The target is a DUF4773 domain-containing protein from Bdelloidea.

Target sequence: MFYSLFFLITLSIATDLSYGMKPNWPGSYNVTPLCNQEMCCCLSGEVQVKEVAYFFMTISGKLAGQCNGLSTFFLPAMKPSTYSTKLPIVGVINLSEDSSTVTVESPIGTQCNGRAIRQ

Starting nanobody, numbered sequentially along the chain: QVQLQESGGGLVQAGGSLRLSCAASGFTVSTYVMGWYRQAPGKEREFVAAILTDGSTKYADSVKGRFTISRDNAKNTVYLQMNSLKPEDTAVYYCAALTFTPSDALEYWGQGTQVTVSS

This is the structural model for those sequences.
């Protein structure tokens, strides 16, 4: 009984090529309140992360606040194999262990940090 | 009209070498991210190598040190030099071209060329 259940659990994990957790960056995310729009350029509304040609992704969405007149963004990037990546100008982007939450650590300061939650 | 035509596939013994070619028309290869992908029977298509617009290269771990992607701008052609070939390298190899507009990613694929590595 225990061996059979353990085998089924390990078999399910083994059919996924990675036995450890893998980041799942692609998806749709809803921006949550964190970033101070009076001081910062902030993510707003929805953020879309789309996989492109298996190795790349695009990040797109809306902006609000001090964005020099910009209201949307579109950013191609390599799809990270890790839960953290640094993007120029934007800062450090982190994905939670369950891939449900993206956070942005702004190079400007914590008042400009961002957060979005997978739909 | 973007078109990609792969050539150079064939049968080779393990330890051997092949060079694949991807002739492009309708765009300049140096302005696109050019890549090689492969698909073995019953498996998902997987990334092999890419050459970015700035000339930097990326490789899958499974081919690093054995395969080399290169670009000849005068011939508008991208190459994949495959050395120390293994039976596990047997697949249909596809050339891909990737470009980014301000709001979208466009991807184009060739028809593929078969590589068979016999033991």
């Amino acid at each position: 009984m225990f061996y059979s259940l353990f085998f089924l659990i390990t078999l399910s994990i083994a059919t996924d090529l990675s036995y450890g957790m893998k980041p799942n960056w692609p998806g749709s995310y809803n921006v949550t309140p964190l970033c101070n729009q009076e001081m910062c350029c902030c993510l707003s509304g929805e953020v879309q992360v789309k996989e492109v040609a298996y190795f790349f992704m695009t990040i797109s969405g809306k902006l609000a606040g001090q964005c020099n007149g910009l209201s949307t963004f579109f950013l191609p990037a390599m799809k990270p194999s890790t839960y953290s990546t640094k993007l120029p100008i934007v800062g450090v982007i982190n994905l939670s262990e369950d891939s449900s939450t993206v956070t942005v650590e702004s190079p400007i300061g914590t008042q400009c940090n961002g957060r979005a939650i997978r739909q | 009209q973007v078109q990609l035509q792969e050539s150079g596939g064939g049968l080779v013994q393990a330890g051997g070498s092949l060079r694949l070619s991807c002739a492009a028309s309708g765009f300049t290869v140096s302005t696109y991210v050019m890549g090689w992908y492969r698909q073995a029977p019953g498996k998902e298509r997987e990334f092999v190598a890419a050459i970015l617009t700035d000339g930097s290269t990326k490789y899958a771990d499974s081919v690093k040190g054995r395969f080399t992607i290169s670009r000849d701008n005068a011939k508008n052609t991208v190459y994949l030099q495959m050395n120390s070939l293994k039976p596990e390298d047997t697949a249909v190899y596809y050339c891909a071209a990737l470009t980014f507009t301000p709001s979208d990613a466009l991807e184009y694929w060739g028809q593929g060329t078969q590589v068979t590595v016999s033991s």

Every structure and effect reported here comes from computational prediction, and none is measured.

The first round mutates the binder's CDR3, L to A at position 98 and S to D at position 103, and is predicted to be deleterious. Binder L98 rests against target V52 and F56, whereas alanine only grazes V52 and A53. Binder R45 and W109 also lose target Y54, despite gains elsewhere. Position 103 stays peripheral, so lost hydrophobic bulk at 98 is the likelier cause. The starting design remains the incumbent.

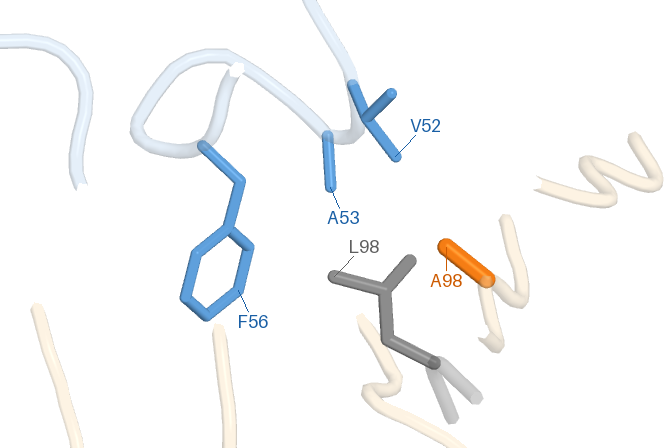
L to A at position 98 beside target V52, A53 and F56, with the old side chain gray, the new one orange and target residues blue. The close-ups each come from a single predicted structure, whose polar contacts are dashed; only those that persist from model to model count as bonds in the text.

Next come D to Y at position 104 and E to D at position 107, a pair predicted to be strongly deleterious. In the incumbent, D104 skims target F74 and E107 skims target V52 and A53. The variant cannot be placed reliably, which such light contacts do not explain.

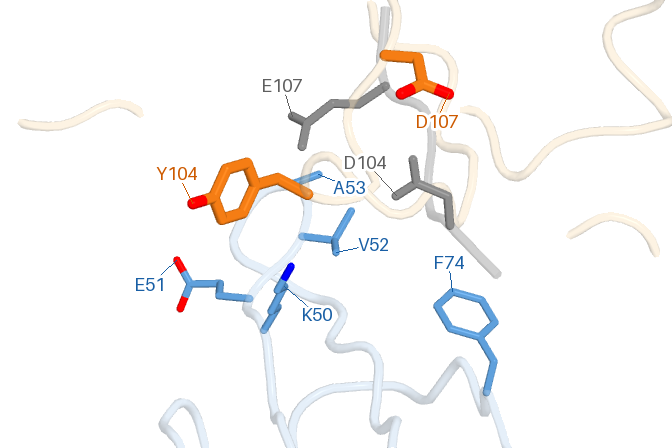
D to Y at position 104 and E to D at position 107, overlaid on the earlier pose near target V52, A53 and F74.

Round three combines V to I at position 33, P to T at position 102, S to N at position 103 and D to R at position 104. The set is predicted to be beneficial. In CDR1, isoleucine keeps valine's contact with target F56, and its extra carbon may cover the ring better. The other three positions still only brush target F74. No single mutation can take the credit, and all four enter the incumbent.

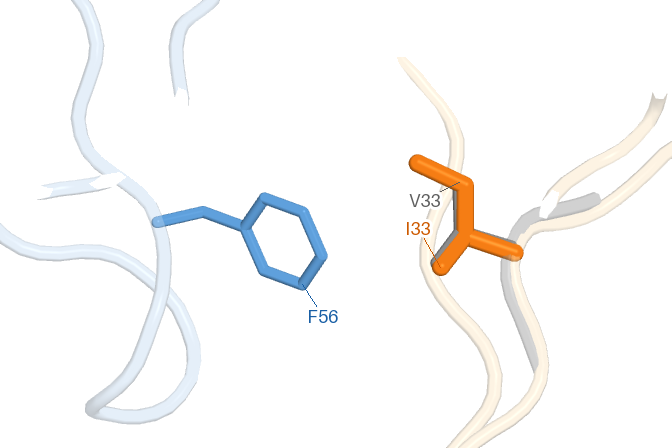
V to I at position 33, with target F56.

Changing K to I at position 58, T to W at position 102, N to Y at position 103 and E to W at position 107 is predicted to be severely deleterious. Binder K58 lies against target F55 and M78, but the variant has no dependable pose. Either the shorter, branched residue at 58 or the three new aromatics in CDR3 could be responsible.

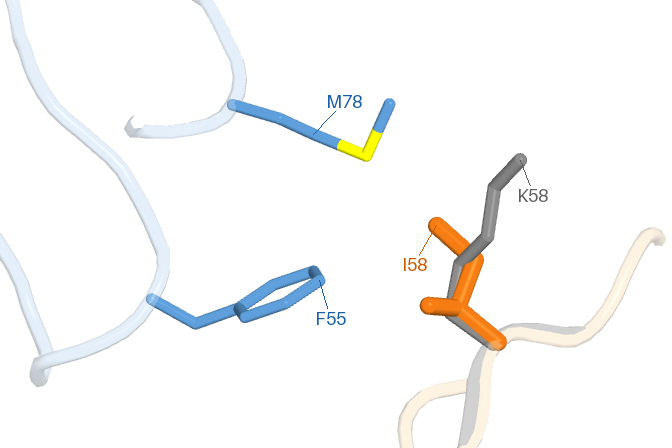
K to I at position 58, overlaid on the earlier pose by target F55 and M78.

For F to M at position 100 with R to G at position 104, the prediction is strongly deleterious. Binder F100 sits on target T58, F74 and P76, and no convincing complex emerges for the variant. Methionine is hydrophobic but lacks the flat, rigid face this patch may need, and glycine could loosen the loop.

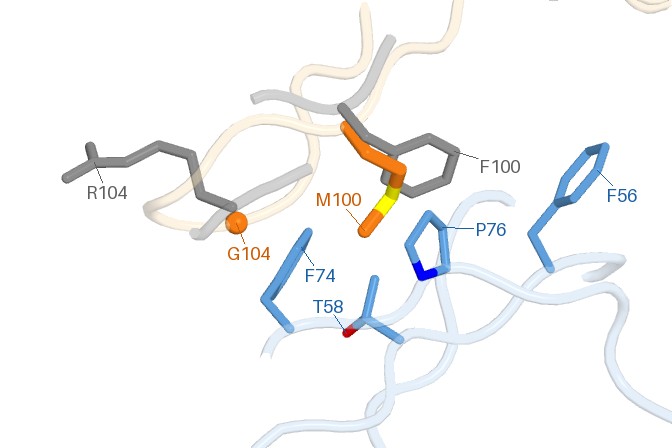
F to M at position 100 and R to G at position 104, overlaid on the earlier pose near target F56, T58, F74 and P76.

Round six, K to L at position 58 and N to R at position 103, is predicted to be highly deleterious. Leucine keeps target M78 but loses F55, while position 103 remains at the fringe of target F74. Lysine's long chain may reach a ring that leucine cannot, suggesting that hydrophobicity alone is insufficient here.

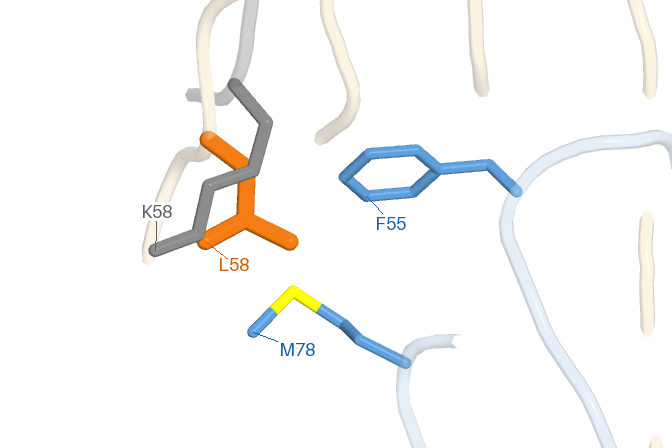
K to L at position 58, with target F55 and M78.

The next round changes L to I at position 98, F to H at position 100, R to Q at position 104 and A to S at position 105. Together they are predicted to be strongly deleterious, and the binder's placement becomes uncertain. Histidine adds polarity where F100 meets target T58, F74 and P76, as does serine where A105 meets target V52. That may suit these largely nonpolar surfaces poorly, though the four effects cannot be separated.

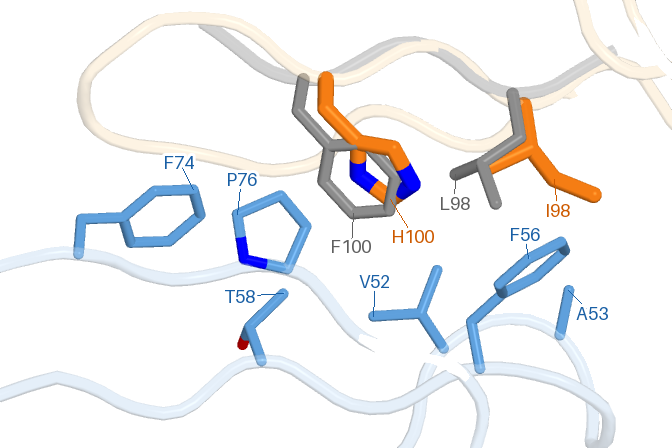
L to I at position 98 and F to H at position 100, with target V52, F56, T58, F74 and P76.

Two CDR2 mutations, A to V at position 50 and K to F at position 58, are predicted to be beneficial. Binder A50 has no consistent partner, but valine reaches target F55 and F56. Phenylalanine retains lysine's contacts with target F55 and M78, offering a broad ring to aromatic and sulfur-containing neighbors. Meanwhile binder F100 gains target V52 and F56, and binder L98 shifts from target V52 to A53. The pair plausibly fills out a hydrophobic cluster, and both join the incumbent.

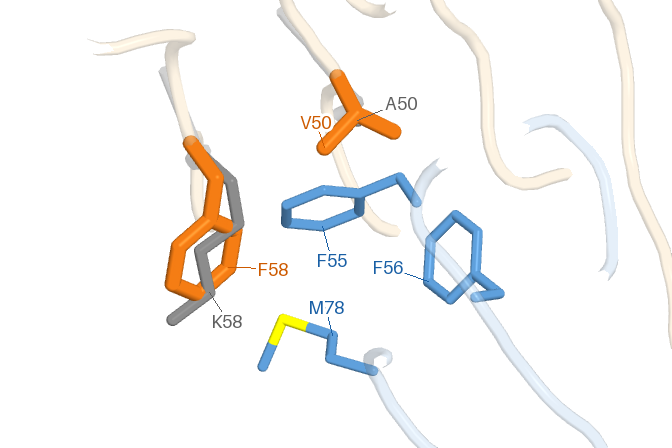
A to V at position 50 and K to F at position 58, with target F55, F56 and M78.

Round nine tries F to R at position 100 and R to L at position 104, with a severely deleterious predicted effect. The incumbent's F100 spans target V52, F56, T58 and P76, while the variant finds no reliable position. Burying a charge in that patch would probably be costly, although the leucine may contribute too.

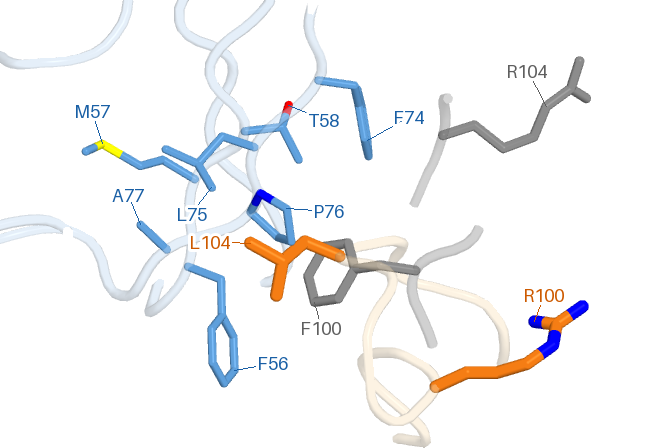
F to R at position 100 and R to L at position 104, overlaid on the earlier pose near target F56, T58, F74 and P76.

Mutating I to L at position 33, F to V at position 100, T to G at position 102 and N to M at position 103 is predicted to be strongly deleterious. The resulting complex is too uncertain to read contacts from. Valine is probably too small to bridge target V52, F56, T58 and P76 as F100 does, but the altered shape beside F56 at binder position 33 and a more flexible loop are also candidates.

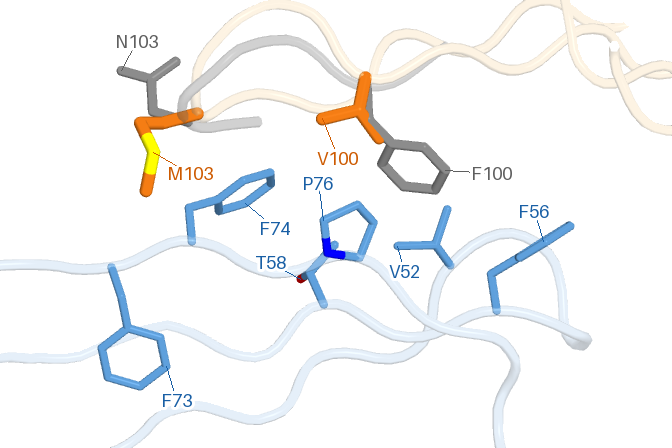
F to V at position 100 and N to M at position 103, overlaid on the earlier pose near target V52, F56, T58, F74 and P76.

With T to S at position 101 and E to L at position 107, the predicted effect is deleterious. Position 101 hardly meets target F74 either way. Binder E107 lies against target V52, whereas leucine settles on A53. Binder L98 moves from target A53 to V52, W109 loses A53 and F100 loses V52, so the new leucine may be displacing its neighbors.

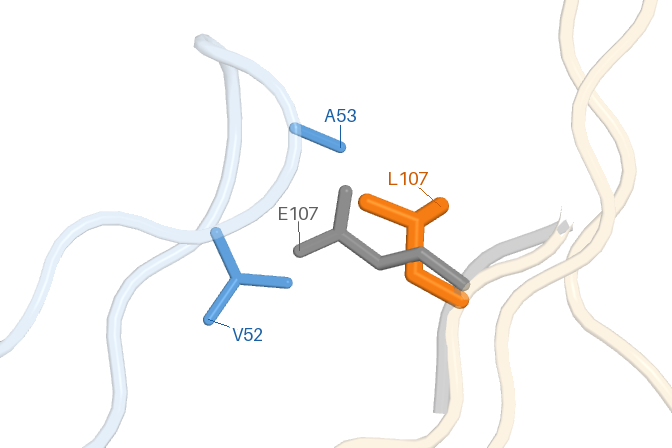
E to L at position 107, with target V52 and A53.

Round twelve restores two starting residues, N to S at position 103 and R to D at position 104, and is predicted to be neutral. Both positions only graze target F74 before and after. Tolerance of a charge reversal suggests that charge at 104 matters little. The incumbent keeps N103 and R104.

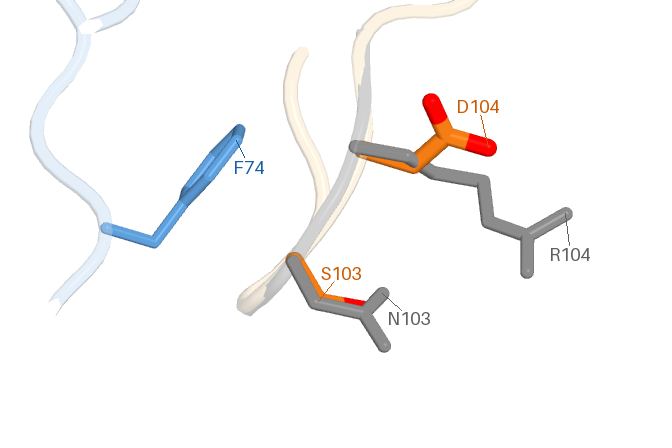
N to S at position 103 and R to D at position 104, with target F74.

The combination of F to I at position 58, L to D at position 98, T to S at position 102 and N to S at position 103 is predicted to be highly deleterious. No trustworthy pose results. The binder gives up its ring against target F55 and M78 and puts a carboxylate where leucine meets target A53 and F56. Either change could disrupt the hydrophobic core of the interface.

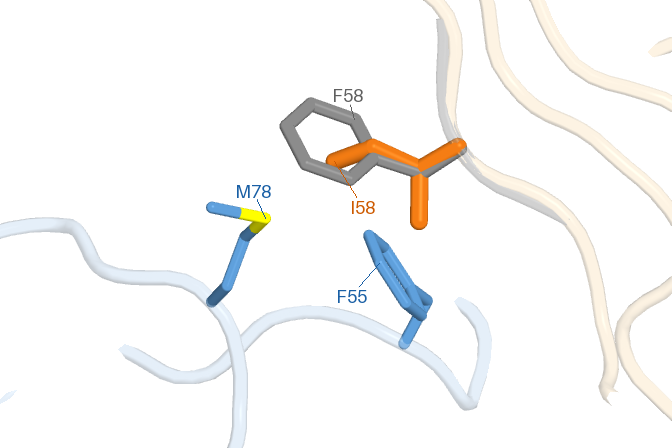
F to I at position 58, overlaid on the earlier pose by target F55 and M78.

Round fourteen pairs I to L at position 33 with R to W at position 104. It is predicted to be strongly deleterious, leaving the binding geometry unresolved. Binder I33 contacts target F56, while R104 is marginal to target F74. Leucine's different branching may fit F56 poorly, or tryptophan may disturb CDR3.

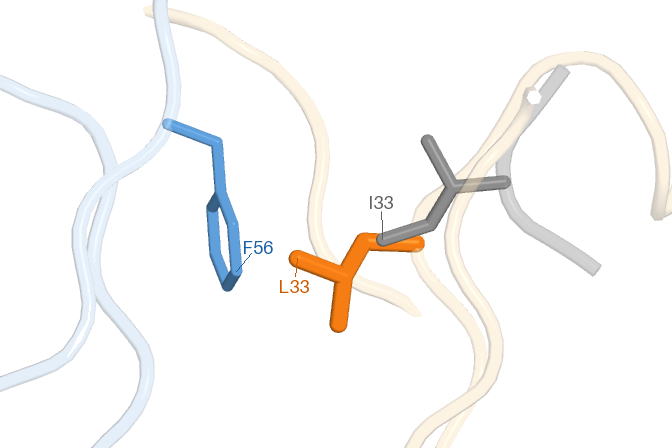
I to L at position 33, with target F56.

Exchanging L to N at position 52 and N to T at position 103 is predicted to be deleterious. The incumbent's L52, in CDR2, leans on target F56, but asparagine makes no lasting contact. Since position 103 stays at the edge of target F74, losing nonpolar cover on F56 is the simpler explanation.

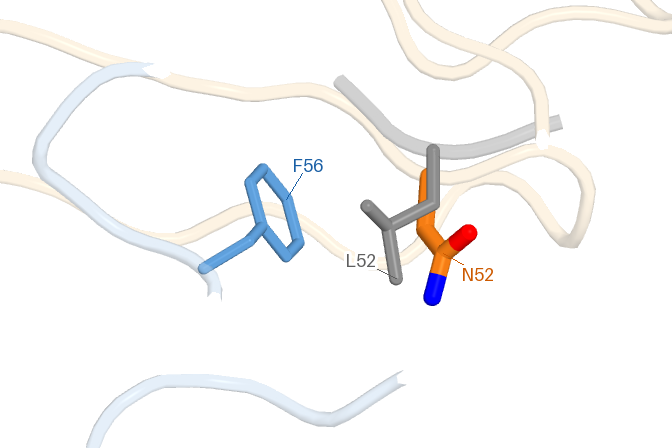
L to N at position 52, with target F56.

Then come V to L at position 50 and F to W at position 100, predicted to be severely deleterious. Both larger residues keep their target partners: F55 and F56 for position 50, and V52, F56, T58 and P76 for position 100. However, binder L52 loses target F56 and binder E107 loses target V52. The added volume may crowd an already filled interface.

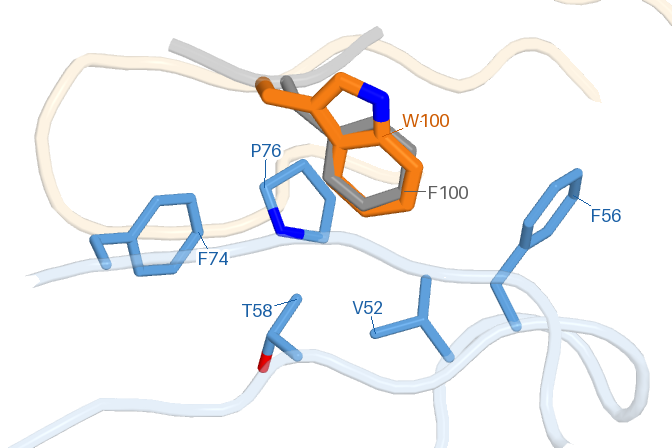
F to W at position 100, with target V52, F56, T58, F74 and P76.

Round seventeen makes L to I at position 98 and R to D at position 104, which are predicted to be beneficial. Isoleucine keeps target A53 and gives up F56, and position 104 still only skims target F74, so these contacts do not explain the gain. Aspartate at 104 is part of the neutral pair in round twelve, which points tentatively to isoleucine's shape. It also suggests that the loss in round seven comes from the mutations accompanying I98. Both changes are carried forward.

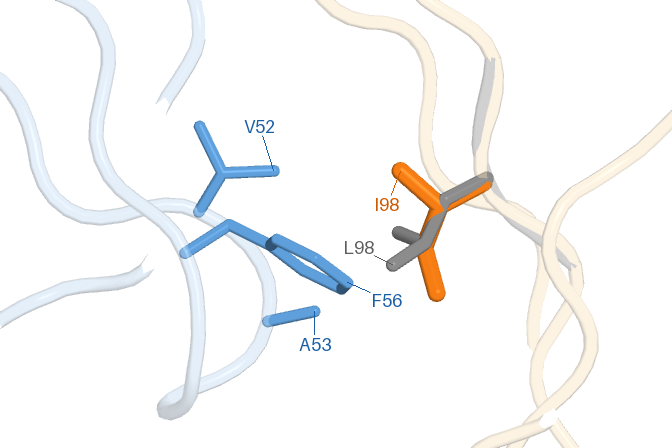
L to I at position 98, with the old binder overlaid on the new pose by target V52, A53 and F56.

This incumbent is the best design overall and is predicted to be far better than the start. It carries I33, V50, F58, I98, T102 and N103, with position 104 back at its original aspartate.

Final sequence: QVQLQESGGGLVQAGGSLRLSCAASGFTVSTYIMGWYRQAPGKEREFVAVILTDGSTFYADSVKGRFTISRDNAKNTVYLQMNSLKPEDTAVYYCAAITFTTNDALEYWGQGTQVTVSS

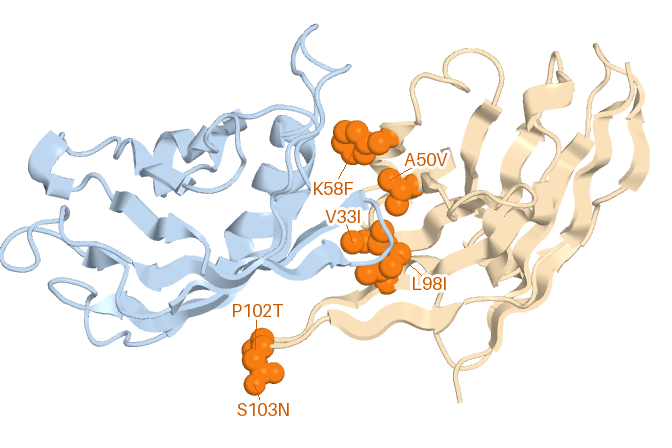
The final complex, with the target pale blue, the binder pale orange and side chains that differ from the start as orange spheres.

The predictions favor a closely fitted, mostly hydrophobic face over the target's strand residues V52, F55, F56, T58, P76 and M78 and its loop residues A53 and Y54. Around target F55 and F56, they favor medium-sized aliphatic residues at binder positions 33, 50 and 52, with phenylalanine at 58 bridging target F55 and M78. In CDR3 they favor isoleucine at 98 and phenylalanine at 100. Every replacement of F100 belongs to a strongly deleterious variant, though none is tested alone.

The best design also keeps binder A105 against target V52, and hydrogen bonds from binder Y37 and E107 to the backbone of target A53. Its framework residues Y37, R45, F47 and W109 cover target A53 to F55, but their tolerance for mutation is untested.

The predictions argue against polar or charged residues in the hydrophobic cluster, a small residue at 98, leucine at 33, leucine or isoleucine at 58, replacing E107, and enlarging V50 and F100 together, all judged from combined mutations. Binder positions 101 to 104 make little contact, and nothing suggests that bulky hydrophobic residues help there.